# Design review: a nanobody against a bacterial UPF0033 domain protein

The starting design is a 125-residue nanobody that lays its CDR3 loop along a strand of the target, a bacterial UPF0033 domain-containing protein. All structures and binding outcomes here are computed, not measured. Residues are numbered sequentially along each chain, not by an antibody scheme.

Target: MTETPSDMFRAEKTLDVRGLFNPIDCRSLGVIKLALQDLQPGEVLEVLANRFQQREIQAWVKKFSHRLLREVDEQGLVRLYIEKGC

Starting binder: QVQLQESGGGLVQPGGSLRLSCAASGFTGRLEAMGWFRQAPGKEREFVAASWLSSGRTNYADSVKGRFTISTDNAKNTVYLQMNSLNSGDTAVYYCAAVEPLSIIGGVDKARLYWGQGTQVTVSS

Binder D109, A111 and L113 form backbone hydrogen bonds along target L69, E71 and D73. Binder E32 and D109 make salt bridges with target R70, and binder K110 makes one with target E71. At a second patch, binder A50, W52 and V99 rest against M8 in the target's N-terminal loop.

Each variant is built on the baseline, the best design so far, and compared with it. All changes are to the binder.

## 1. R57N and N59Y

In CDR2, R57 has no lasting contact, while N59 grazes target D7 and R10. Modelled in complex, the variant is a weaker binder. Y59 lies against target T4 and P5 and hydrogen-bonds to the E3 backbone, but binder A50 leaves target M8. The new contacts may not repay that loss.

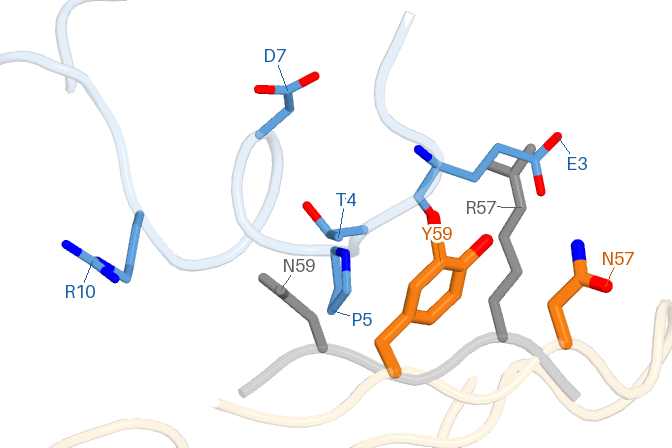
N59Y and R57N near target E3, T4 and P5, with old side chains gray, new ones orange and target residues blue. Throughout, dashed lines are the polar contacts of just the one model drawn; only those that persist from model to model count as bonds in the text.

## 2. V108G and A111E

In CDR3, V108 sits against target L68, R70 and E71, and A111 pairs with the E71 and D73 backbone. Predicted binding falls sharply, and no reliable complex emerges. Glycine removes a hydrophobic side chain and glutamate adds negative charge beside an acidic stretch, so either could be responsible.

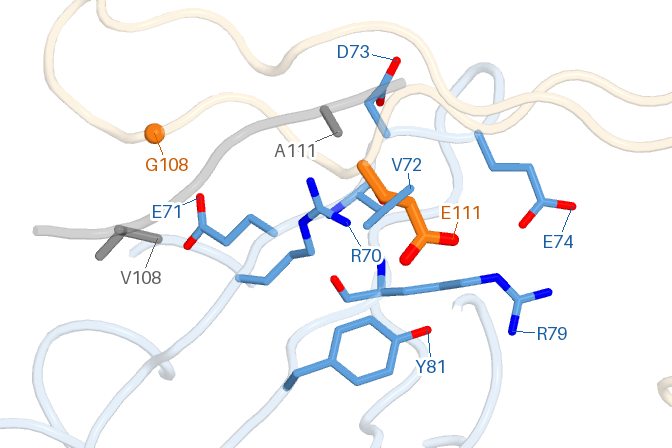
A111E and V108G overlaid on the baseline pose, with target R70 to E74.

## 3. D109P and K110T

D109 bonds to the target L69 and E71 backbone and bridges to R70, while K110 bridges to E71. The computed verdict is strongly detrimental, with the binder's placement uncertain. Proline lacks the backbone NH used in strand pairing, a plausible cause, though both charges also disappear.

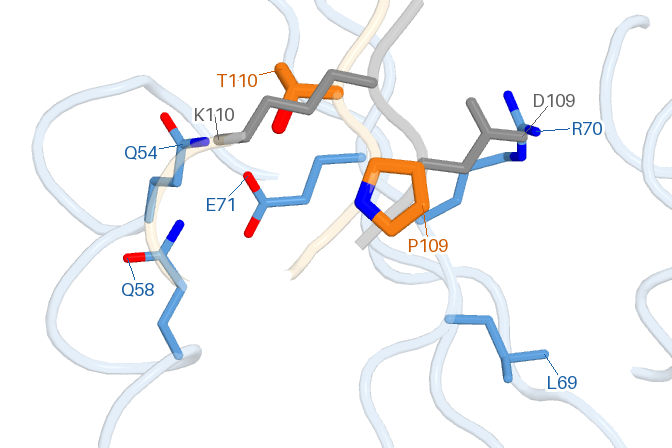
D109P and K110T beside target L69, R70 and E71.

## 4. E32D and V108P

Both E32, in CDR1, and V108 touch target R70, the former through a salt bridge. Predicted binding deteriorates greatly, leaving no dependable pose. The shorter aspartate may not reach R70, and proline may distort the start of the paired segment.

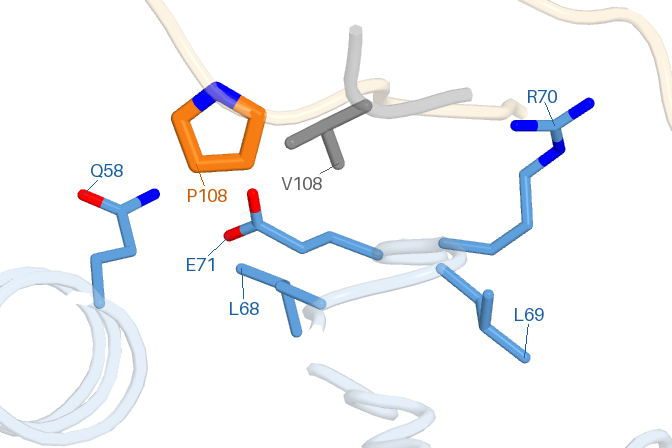
V108P beside target L68 to E71.

## 5. E32K, D109I, R112N and L113Y

E32 and D109 are the acidic partners of target R70. R112 brushes target V72 and D73, and L113 pairs with D73 and leans on E74. This variant is predicted to underperform the baseline badly and cannot be placed with confidence. Lysine facing R70 could repel it, but the changes cannot be separated.

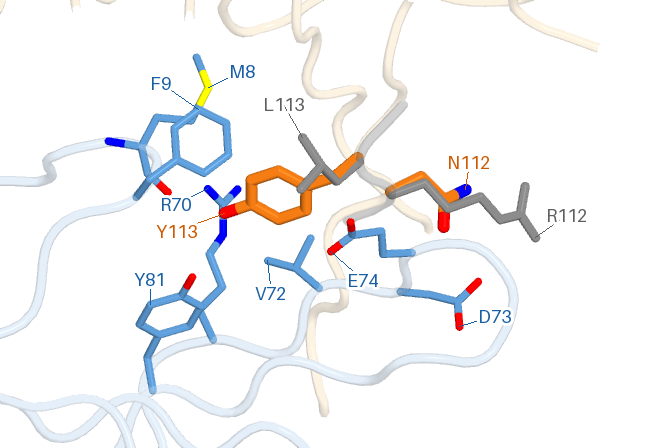
L113Y and R112N overlaid on the baseline pose, with target V72, D73 and E74.

## 6. I105T and L113R

I105, in CDR3, makes no consistent contact, and L113 lies at target D73 and E74. The modelled variant is a stronger binder and becomes the baseline, carrying both changes forward.

R113 keeps the D73 backbone bond and forms salt bridges with target D7 and E74, linking the loop and strand despite the nearby positive charge of target R79. Binder framework residues F37, F47 and D62 gain contacts with target D7, P5 and T4 respectively, while the K110 bridge is lost. T105 stays out of contact, so arginine is the likelier contributor.

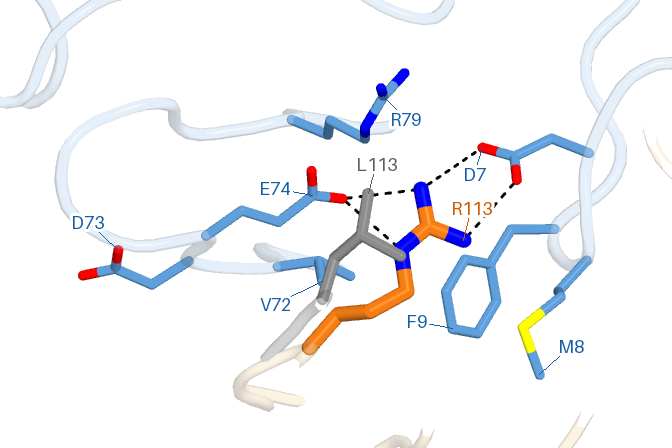
L113R among target D7, D73, E74 and R79.

## 7. V108H and A111T

V108 covers target L68, R70 and E71, and A111 sits in the middle of the backbone pairing. The predicted effect is a large decrease in binding, without a trustworthy complex. Polar histidine may suit the site poorly, or branched threonine may crowd the pairing.

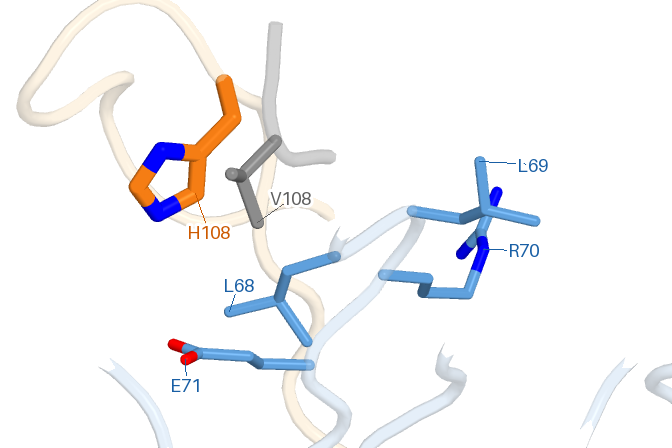
V108H overlaid on the baseline pose, with target L68 to E71.

## 8. A33P and G35P

These CDR1 residues only skim target M8. The model judges the changes highly detrimental. P33 meets target P5 and P35 meets M8, but the binder moves: its F47 and A50 leave M8, and its E32 loses target R70. The prolines probably strain the backbone beneath this patch.

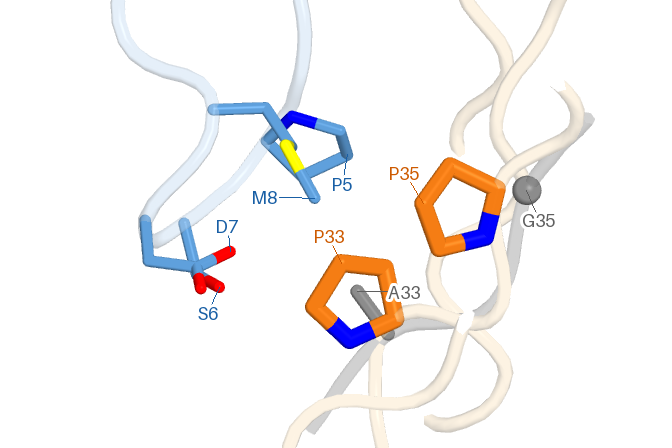
A33P and G35P beside target P5 to M8.

## 9. D109P and R113L

D109 holds target L69, R70 and E71, and R113 bridges target D7 and E74. Binding is expected to deteriorate steeply. In a displaced pose, P109 keeps only the E71 backbone bond, as its missing NH would suggest. L113 touches target V72 and E74 and still pairs with D73, but forms no salt bridges. Both ends of the pairing seem compromised.

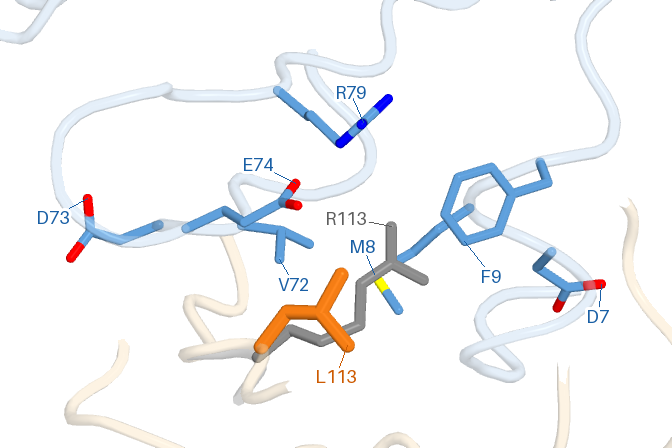
R113L near target D7, V72, D73 and E74.

## 10. V108G and R113L

V108 supplies packing near target L68, and R113 supplies charge between D7 and E74. In the prediction, this variant falls far short of the baseline and finds no convincing pose. Stripping packing from one end and salt bridges from the other may leave too little to position CDR3.

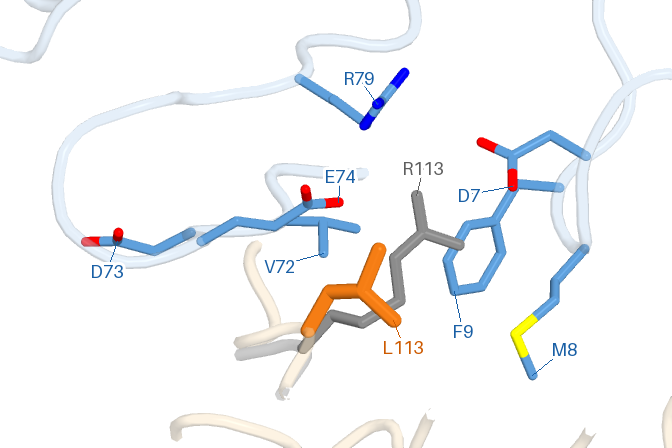
R113L overlaid on the baseline pose, with target D7, E74 and R79.

## 11. R30I, P101I, D109V and R113L

R30 in CDR1 and P101 in CDR3 have no persistent contacts, whereas D109 bridges to target R70 and R113 to D7 and E74. The modelled variant binds much more weakly. Neither isoleucine engages, and V109 keeps both backbone bonds but loses R70. L113 touches target P5 and E74 but loses the D73 bond, the binder shifts, and the framework contacts gained in variant 6 vanish. Losing R113 plausibly contributes.

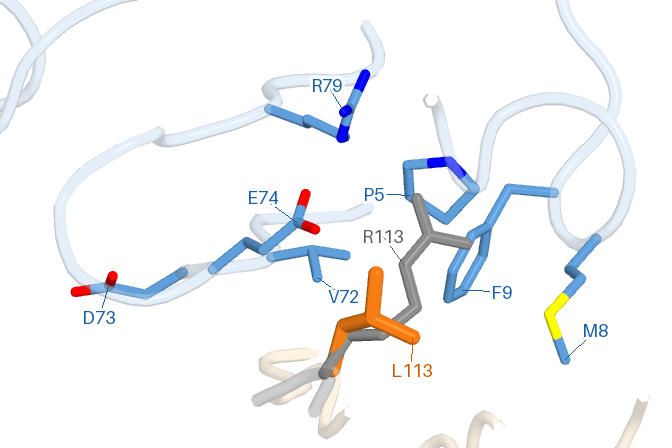
R113L near target P5, D73 and E74.

## 12. P101E, V108L, D109V and R112K

P101 is out of contact, V108 and D109 lie along target L68 to E71, and R112 grazes V72 and D73. Predicted binding increases, and all four changes enter the baseline.

L108 adds target L69 to the residues valine reached. V109 keeps both backbone bonds and rests against R70, so a salt bridge from this position appears dispensable. E101 and K112 add no contacts, and binder W115 loses its hydrogen bond to target E74. Fuller hydrophobic packing, with valine's preference for strands, may explain the gain, though no change is tested alone.

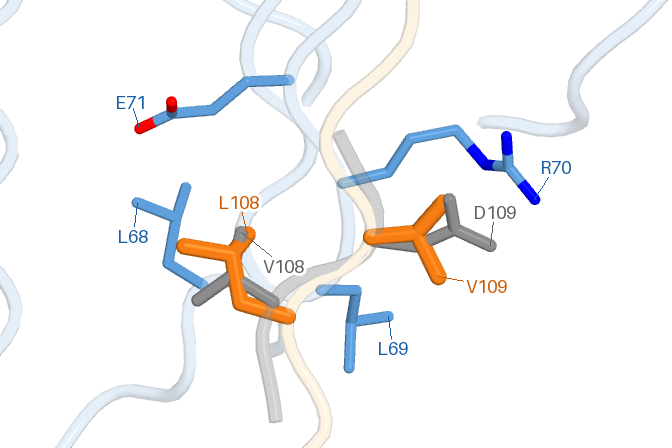
V108L and D109V against target L68 to E71.

## 13. A50V and G107I

A50, in CDR2, touches target M8, while G107, in CDR3, skims L68 and L69. The computed verdict is detrimental. I107 reaches target R67 and V50 retains M8, but binder W52 moves from M8 to F9. Extra bulk may disturb the fit around the methionine.

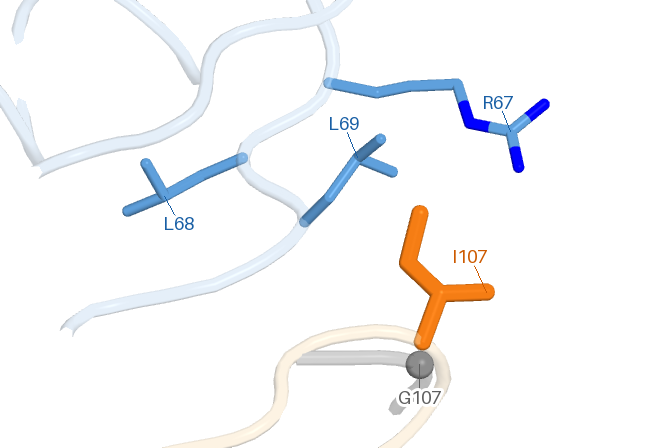
G107I beside target R67, L68 and L69.

## 14. L108V and R113L

L108 spans target L68 to E71, and R113 ties D7 to E74. Predicted binding deteriorates markedly. V108 gives up L69, and L113 keeps the D73 bond and touches P5 and E74 without salt bridges. Binder F37 and F47 rearrange along the target loop. These reversions undo the likeliest gains of variants 6 and 12.

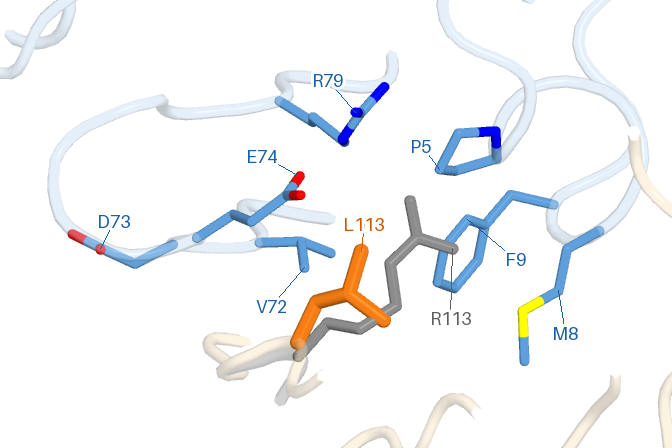
R113L near target P5, M8 and E74.

## 15. E32W, G35M, W52F and A97R

E32 bridges to target R70, W52 presses against M8, and G35 and CDR3 residue A97 lightly touch M8. The variant is predicted to trail the baseline by a wide margin, with no credible docking. Methionine and arginine could fill the space M8 needs, while tryptophan cannot form the salt bridge.

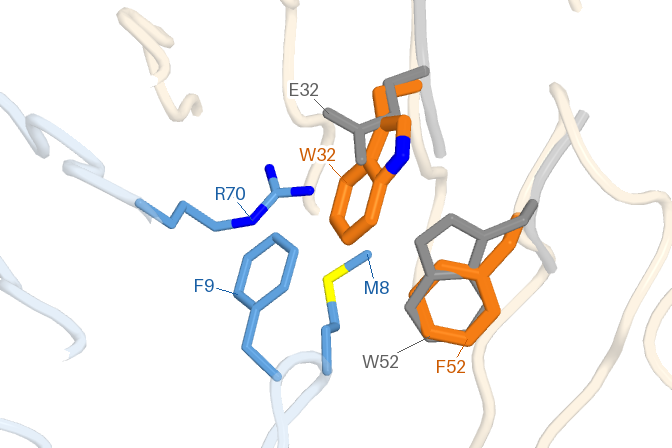
E32W and W52F overlaid on the baseline pose, with target M8, F9 and R70.

## 16. K112R and R113F

K112 brushes target V72 and D73, and R113 bridges D7 and E74. The modelled variant is a weaker binder. R112 remains peripheral. F113 keeps the D73 bond and contacts target P5, M8 and E74, and binder W115 regains its hydrogen bond, but binder F47 and N59 lose target P5. Aromatic packing apparently does not replace the charge pairing.

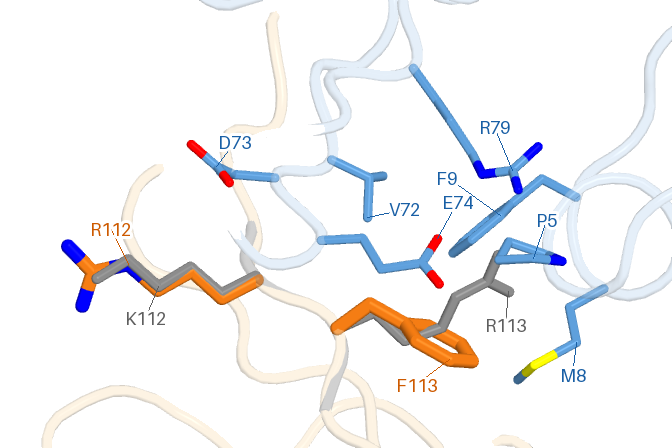
R113F and K112R near target P5, M8, D73 and E74.

## The resulting design

Variant 12 is the best overall, carrying P101E, I105T, V108L, D109V, R112K and L113R. It is predicted to bind far better than the start, with a confidently modelled interface.

Final binder: QVQLQESGGGLVQPGGSLRLSCAASGFTGRLEAMGWFRQAPGKEREFVAASWLSSGRTNYADSVKGRFTISTDNAKNTVYLQMNSLNSGDTAVYYCAAVEELSITGGLVKAKRYWGQGTQVTVSS

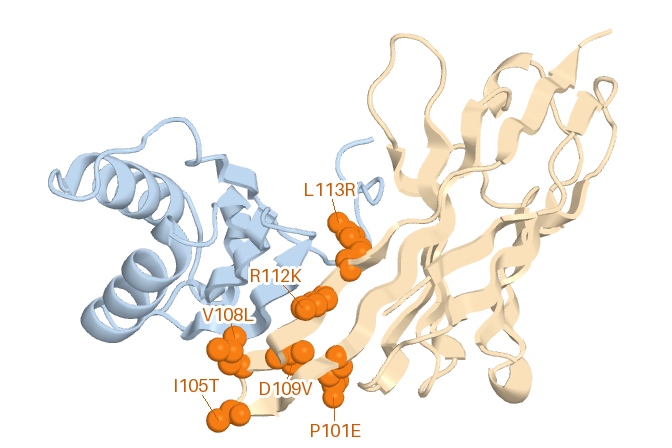
The final complex, target pale blue and binder pale orange, with side chains that differ from the start as orange spheres.

## What the target wants

The predictions favor a CDR3 that pairs with target L69, E71 and D73 through the backbone of binder positions 109, 111 and 113. They favor an aliphatic leucine at 108, a strand-friendly valine at 109, a small alanine at 111, and arginine at 113 to reach target D7 and E74. Binder E32 supplies an acidic partner for target R70. Around target M8, they favor aromatic F37, F47 and W52 on the binder, with V99 alongside and small residues at 35, 50 and 97.

They disfavor prolines in the paired segment or at 33 and 35, glycine or histidine at 108, uncharged replacements for R113, and extra bulk around target M8. Every variant combines changes, so these preferences remain inferences about individual positions.